The target is a PucR C-terminal helix-turn-helix domain-containing protein from Arthrobacter.

Target sequence: MDGRDDIAGILAHDAEQQTDYLVTLRSYLATSGSTSAMAAGLHVHNNTVRYRLACLGKDFCIDLVDPQTRLWLWLRITTMDLAPKATAGLVIH

Starting nanobody sequence: EVQLVESGGGVVQPGGSLRLSCAASGSTLNVVAMAWYRQAPGKQRELVALIALNGRTVSADSVKGRFTISRVNAKDTVYLQMNSLRPEDTALYYCYMMKLTLWERLRYWGQGTLVTVSS

Predicted complex (target, then binder):
Amino acid sequence: MDGRDDIAGILAHDAEQQTDYLVTLRSYLATSGSTSAMAAGLHVHNNTVRYRLACLGKDFCIDLVDPQTRLWLWLRITTMDLAPKATAGLVIH
Amino acid sequence: EVQLVESGGGVVQPGGSLRLSCAASGSTLNVVAMAWYRQAPGKQRELVALIALNGRTVSADSVKGRFTISRVNAKDTVYLQMNSLRPEDTALYYCYMMKLTLWERLRYWGQGTLVTVSS
């Protein structure tokens, strides 16, 4: 990572363009890169998965085959869910 | 199951300020971002500002330096502080919440609050 928060950029792109890049990235990491598992879980064809992954790598300059990059991205994504906020209105400091 | 309720819109003169609020009710499990969008008559809805759950923010170039999105010690409440308002900021402003499960991006919209900037 070059010091930018690529996750925030992906979130903004998905919000602006109504795309599914962040869920595609999360499922890629969770399935250890299994495109067939992704296709089944996302209810899309394998070719759609491959297309989205290619666009994700190109548009956000992410090297998805690099194990260090995958570990860093996974930590960023999972800690996003664990930020101090509700299950019932915990505050963010 | 999630409902988003905006408030704080109104009529203000150019150069004025408003603060929009959005309160979420229902489960906030898997929330990854909240945001504000706006839609002026005859225009497409556009992202104004987004706050990721980890606190990082992104703003549209047209509002950068004037609008600030924040979350504070409130139960799933997000704010948009709007300063130095211009007539082109006149729009219906929508609260937005994005949740992320393993397989789905879930999106929730409020009904909107009107901001009118006129002299």

All structures here are computed, and each change in binding reflects how a prediction model rates the variant's interface, not a measurement.

Problem: What happens when the starting nanobody receives R56→G in CDR2, with E104→D and R105→Q in CDR3?

Solution: Predicted binding is stronger, and this candidate becomes the parent sequence, on which further swaps are made. Binder position 56 gives up a salt bridge to target D5, while 104 still only grazes target V23. The old R105 paired with target D20 and hydrogen-bonded to the backbone of Q18 and T19. Q105 instead bonds to target D14 and the V23 backbone, lying against D20 and V23. Binder R107 takes over the bonds to D20 and T19, a handover that may explain the gain, though no swap is tested alone.

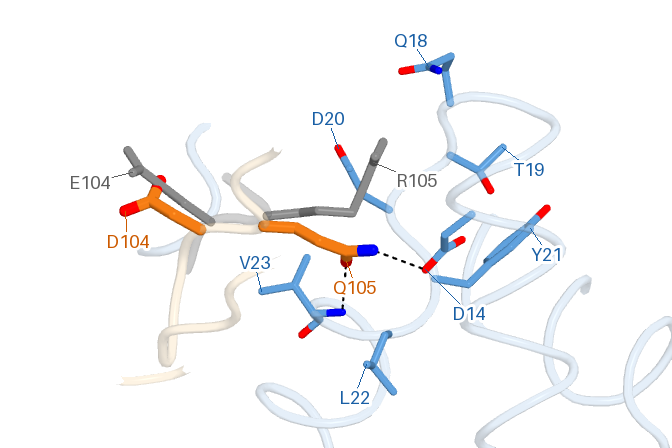
R105→Q and E104→D, with old side chains in gray, new ones in orange, and target residues including D14, D20 and V23 in blue. These views use one predicted model apiece and draw its polar contacts as dashes; the text follows the consensus of the predictions, so the two can differ.

Problem: Does the polar swap L102→Q in CDR3 make a difference?

Solution: Predicted binding is about the same, so the parent sequence stays. The leucine rested against target S27, whereas glutamine only brushes V23, R26, S27 and A30. That leucine contact seems dispensable.

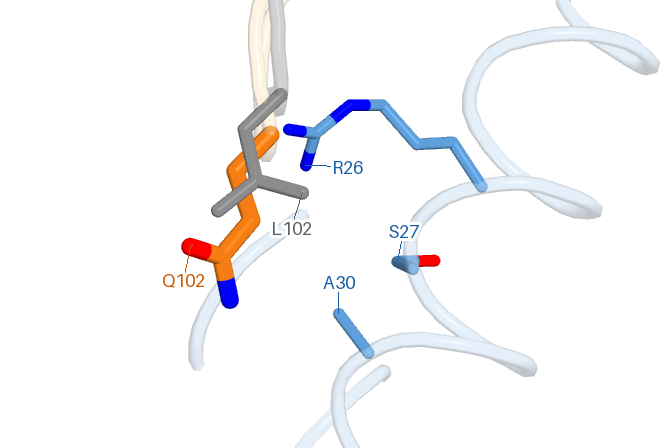
L102→Q beside target R26, S27 and A30.

Problem: What follows from N30→K in CDR1 together with R107→V in CDR3?

Solution: The pair is strongly disfavored by the calculation and is dropped. Binder N30 only skimmed target D81, but R107 held target D20 and the T19 backbone through bonds that a valine side chain cannot make. Their loss is the likelier cause, although the candidate has no reliable binding position to inspect.

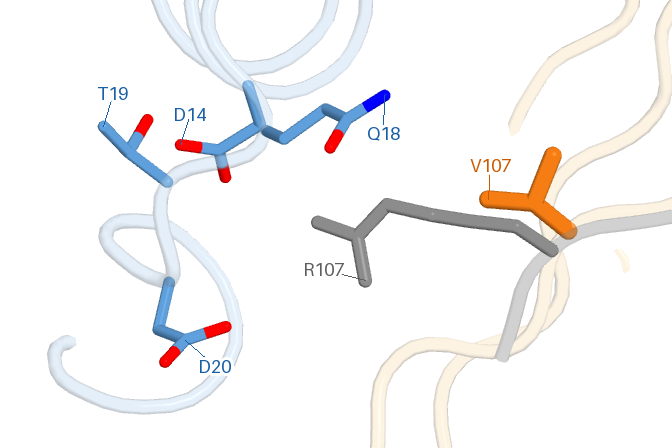
R107→V near target D14, Q18, T19 and D20.

Problem: How does N30→R fare on its own?

Solution: It is roughly level by the score and is not kept. The arginine sits near the like charge of target R26, while binder V32 gains contact with target L22. A positive charge thus appears tolerable at 30, adding to the suspicion that R107→V caused the previous decline.

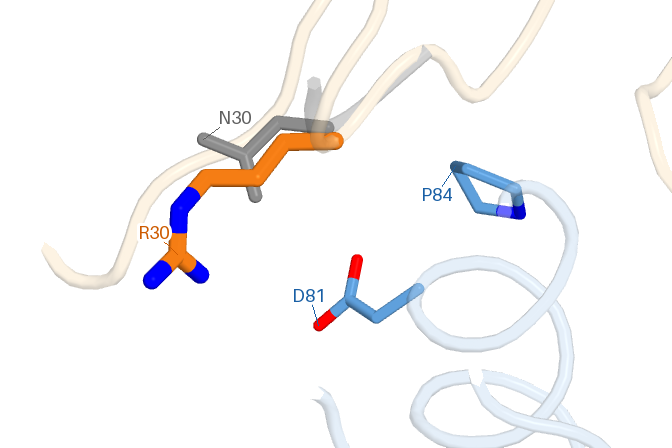
N30→R with target D81 and P84.

Problem: Suppose N30→H is combined with L50→A in CDR2. What then?

Solution: This candidate is expected to be a much weaker binder and is set aside. The model cannot place it with confidence. Binder L50 lay against L11 on a target helix, and alanine probably leaves that hydrophobic contact unfilled, though a contribution from the peripheral position 30 cannot be excluded.

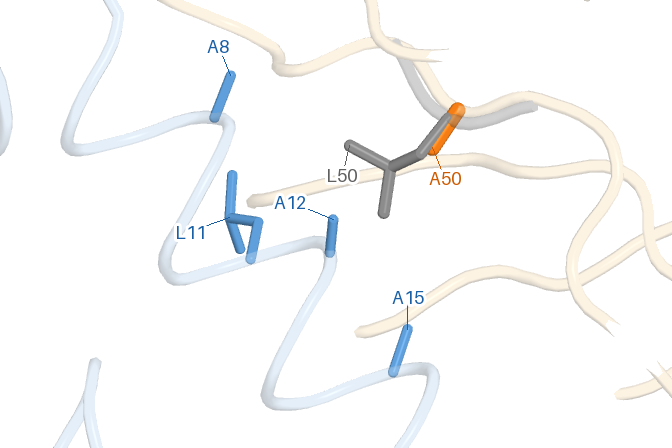
L50→A, laid onto the parent sequence's pose, with target A8, L11, A12 and A15.

Problem: What if a negative charge moves along CDR3, through L102→E and D104→N?

Solution: The swaps are expected to help, and both enter the parent sequence. E102 gives up leucine's contact with target S27 and only grazes V23 and R26, while N104 remains at the edge of V23. Elsewhere, binder V32 and A52 settle against target L22 and A8, respectively. The contacts at the swapped positions do not explain the gain.

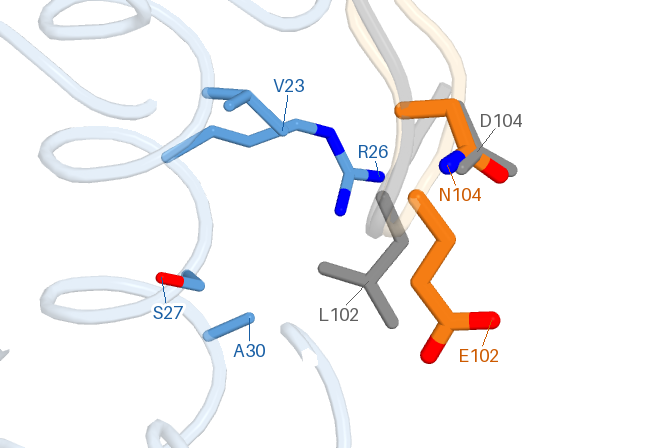
L102→E and D104→N near target V23, R26, S27 and A30.

Problem: How does the target respond to an aromatic ring in CDR3, introduced by L100→Y?

Solution: Predicted binding is far weaker, so leucine stays. It nestled against L22, V23 and R26 on a target helix. Tyrosine keeps L22 and R26 and hydrogen-bonds to target D81, but loses V23, and binder M98 leaves target L11. The new bond apparently cannot make up for a poorer fit.

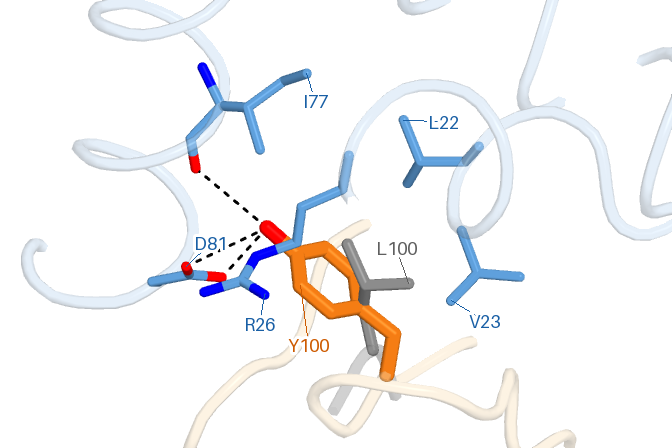
L100→Y among target L22, V23, R26, I77 and D81.

Problem: What comes of L53→V in CDR2 with L100→K?

Solution: The candidate is far inferior by the score and is discarded. No trustworthy complex emerges. Binder L53 only skimmed target M80, A83 and K85, so suspicion falls on the lysine, which would bring a positive charge to the target's nonpolar L22 and V23, right beside R26.

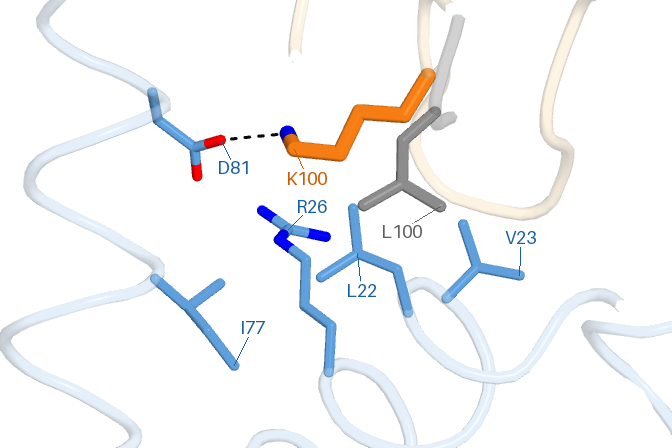
L100→K with target L22, V23 and R26.

Problem: And T57→S in CDR2 with L100→F?

Solution: These swaps are expected to hurt greatly, and neither is retained. The binding position is again uncertain. Since binder T57 had no steady target contact, the likelier difficulty is fitting a rigid ring where leucine met target L22, V23 and R26, as with tyrosine.

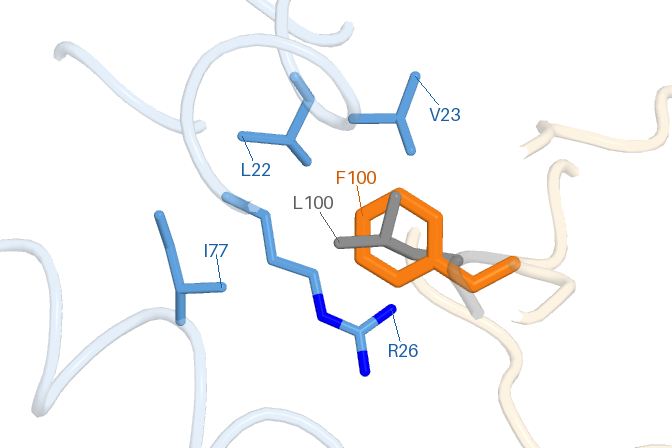
L100→F with target L22, V23, R26 and I77.

Problem: What does a ring do in CDR2, with A52→F?

Solution: The swap is favored by the calculation and joins the parent sequence. Alanine reached only target A8, while phenylalanine also reaches L11, L82, A83, P84 and L90. The nanobody shifts, bringing its V32 against target L82, its L47 against I92 and its Y37 into a hydrogen bond with Q18, at the cost of some earlier contacts. The ring probably fills a hydrophobic space between the target's helix, loop and strand.

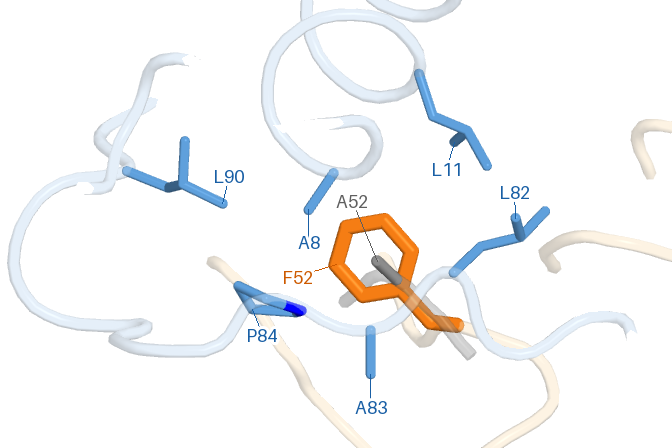
A52→F among target A8, L11, L82, A83, P84 and L90.

Problem: Where do the CDR2 swaps N54→W and V58→Q lead?

Solution: Predicted binding is much weaker, and the parent sequence stands. Binder N54 hydrogen-bonded to the backbone of target M80, and V58 lay on the strand residues L90 and I92. Bulk at the first site or polarity at the second could be responsible, but the complex is too uncertain to tell.

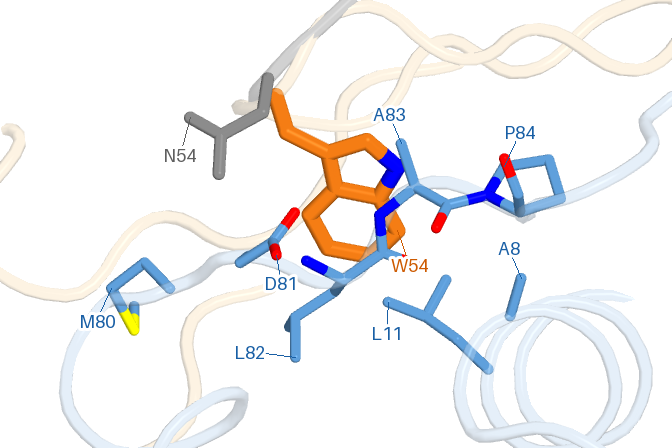
N54→W, laid onto the parent sequence's pose, near target M80, D81, L82 and A83.

Problem: What is the effect of N30→D, Q105→L and R107→L together?

Solution: The calculation heavily disfavors this candidate, which is dropped. It has no dependable placement. In the parent sequence, Q105 and R107 bond to target D14, Q18, D20 and nearby backbone, whereas N30 just brushes M80. Leucine side chains cannot sustain that polar network, which plausibly accounts for the decline.

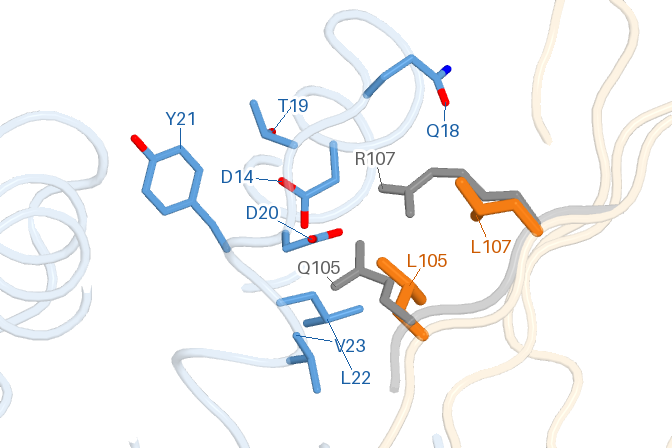
Q105→L and R107→L, laid onto the parent sequence's pose, with target D14, Q18, T19, D20 and V23.

Problem: How about F52→L, L100→I and R107→H?

Solution: A far weaker binder is expected, so none is adopted. L52 keeps target A8 and L11 but no longer reaches the loop or strand. H107 loses arginine's bonds to target Q18, T19 and D20, and the nanobody shifts. I100 retains leucine's partners, so the contacts point toward the other two swaps without clearing it.

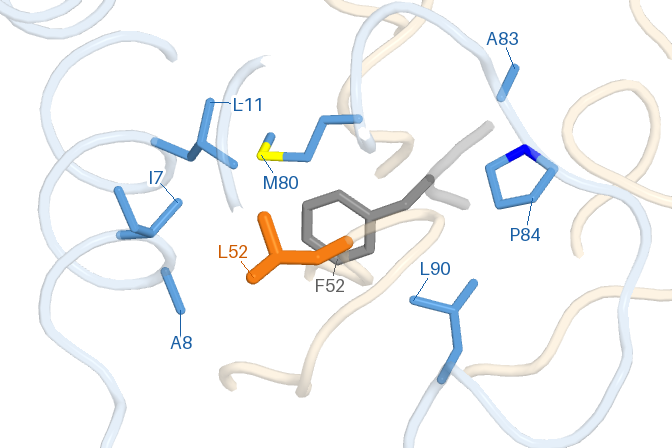
F52→L with target A8, L11, A83, P84 and L90.

Problem: What does G56→W bring to CDR2?

Solution: It is expected to hurt, and glycine remains. Where glycine hardly met target A83, tryptophan leans on A83 and P84, but binder N54 loses its bond to the target's M80 backbone. The added bulk may disturb how CDR2 sits against this loop.

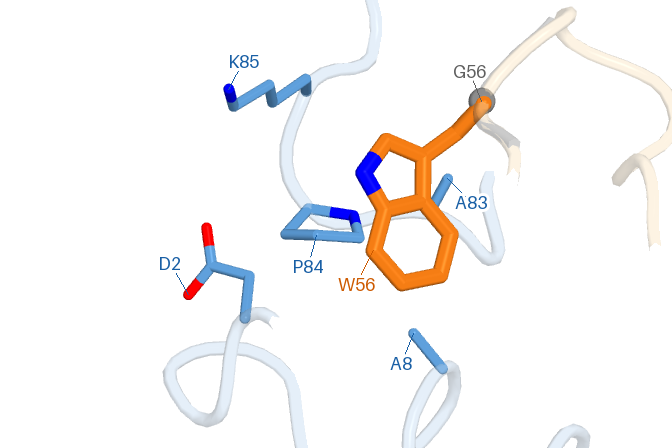
G56→W near target A83, P84 and K85.

Problem: What happens with a small polar side chain, in L100→T?

Solution: Predicted binding is far weaker, and the swap is rejected. Threonine keeps target L22 and R26, adding a hydrogen bond from its backbone to R26, but loses V23. Binder V32, L47 and V58 also lose contacts with target M80, I92 and L90, respectively. Threonine seems too short and polar for this patch.

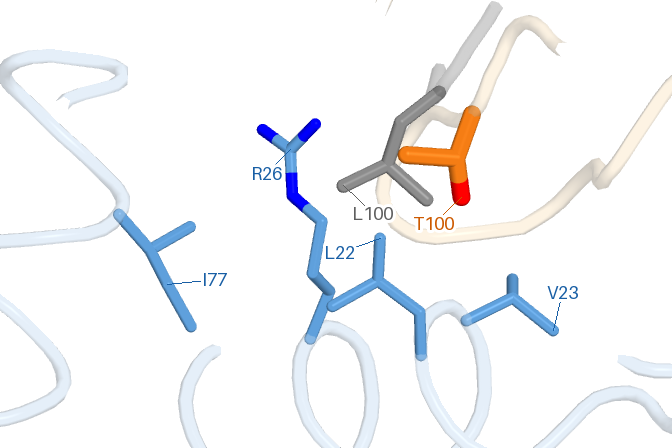
L100→T with target L22, V23, R26 and I77.

Problem: Does Y96→M, at the base of CDR3, matter?

Solution: The candidate is superior by the score and becomes the parent sequence. Tyrosine only grazed target A15 and Q18, and methionine makes no steady contact. Binder L50 now also meets target A12 and A15, and N54 bonds to target D81, while M98 loses target D14 and Q105 its bond to the T19 backbone. The benefit looks indirect, perhaps from letting neighbors settle closer.

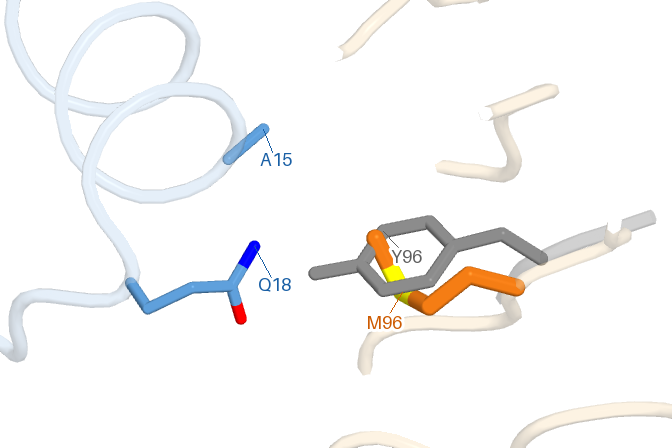
Y96→M near target A15 and Q18.

Problem: What results from two more methionines, L50→M and L100→M?

Solution: Predicted binding is weaker, so both leucines stay. M50 keeps target L11 and A15 but loses A12, while M100 keeps L22, V23 and R26. Binder A33, Y37 and L47 also lose contacts. Flexible methionine may fit less snugly, though the two swaps cannot be separated.

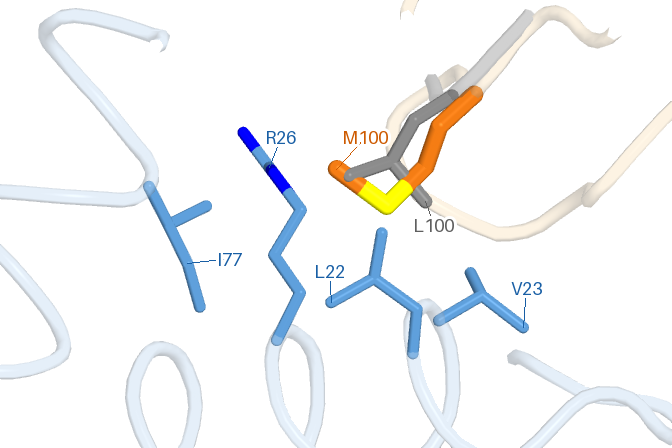
L100→M with target L22, V23, R26 and I77.

Problem: How does a smaller nonpolar residue do, in L100→V?

Solution: It is inferior by the score and is not carried forward. Valine holds target L22 and V23 but falls short of R26, and binder F52 loses target L82 and P84. The decline is milder than with the similarly sized threonine, suggesting that both reach and nonpolar character matter.

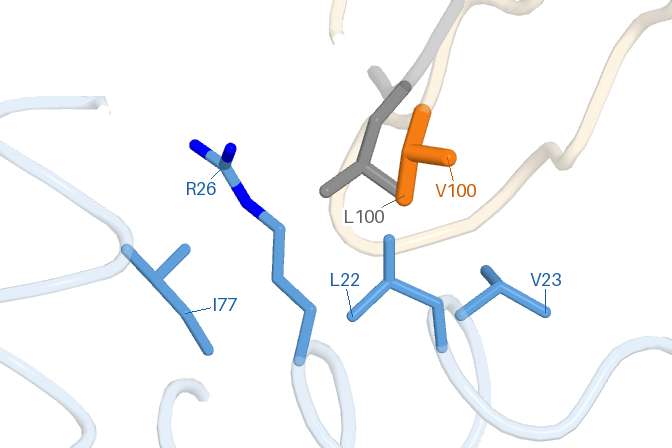
L100→V with target L22, V23, R26 and I77.

Problem: What do N30→L, T101→E and R107→T do in combination?

Solution: They are disfavored by the calculation, leaving the parent sequence unchanged. L30 has no steady contact, and E101 gains a bond from its backbone to target R26. T107 rests on target A15, giving up arginine's bonds to D14, Q18, T19 and D20. The nanobody shifts, and its V32 leaves target L11 and M80. Losing the arginine is a likely cause, though it is not isolated.

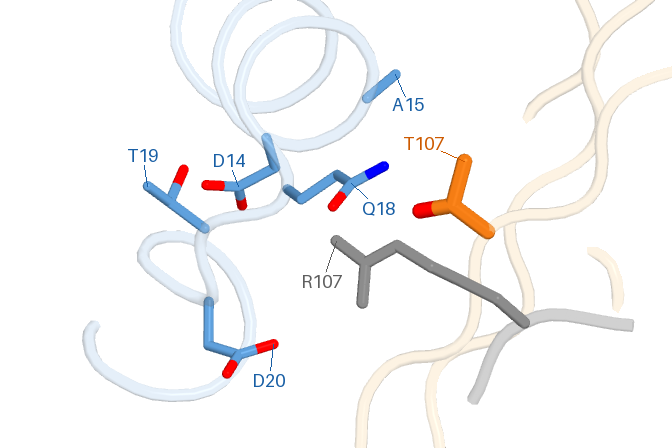
R107→T near target D14, A15, Q18, T19 and D20.

The best design overall carries A52→F, R56→G, Y96→M, L102→E, E104→N and R105→Q. Its modelled interface is confident, and its predicted binding is far stronger than that of the starting nanobody.

Final sequence: EVQLVESGGGVVQPGGSLRLSCAASGSTLNVVAMAWYRQAPGKQRELVALIFLNGGTVSADSVKGRFTISRVNAKDTVYLQMNSLRPEDTALYYCMMMKLTEWNQLRYWGQGTLVTVSS

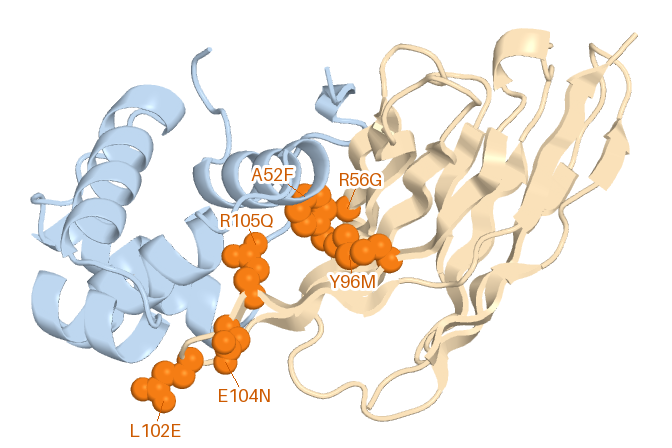
The whole final complex, with the target in pale blue, the binder in pale orange and the side chains that differ from the start as orange spheres.

Against this target, the predictions favor hydrophobic cover for the helix bearing A8, L11 and A15 and for the adjoining loop and strand. The binder supplies this with an aromatic F52, supported by V32, L47, L50, V58 and M98. Binder position 100 does best with leucine against target L22, V23 and R26, while the untested W103 lies against target S27, T31, G41 and L42. Around target D14 and Q18 to D20, the calculation prefers polar partners: glutamine at binder 105 for hydrogen bonds, and arginine at 107 for further bonds and the salt bridge.

The predictions argue against rings, polar groups or shorter side chains at binder 100, and favor glycine over tryptophan at 56 and methionine over tyrosine at 96. Every candidate that replaces L50 or R107 is also disfavored, though always in the company of other swaps. Binder positions 30 and 102, at the rim of the interface, appear to leave the most room for variation.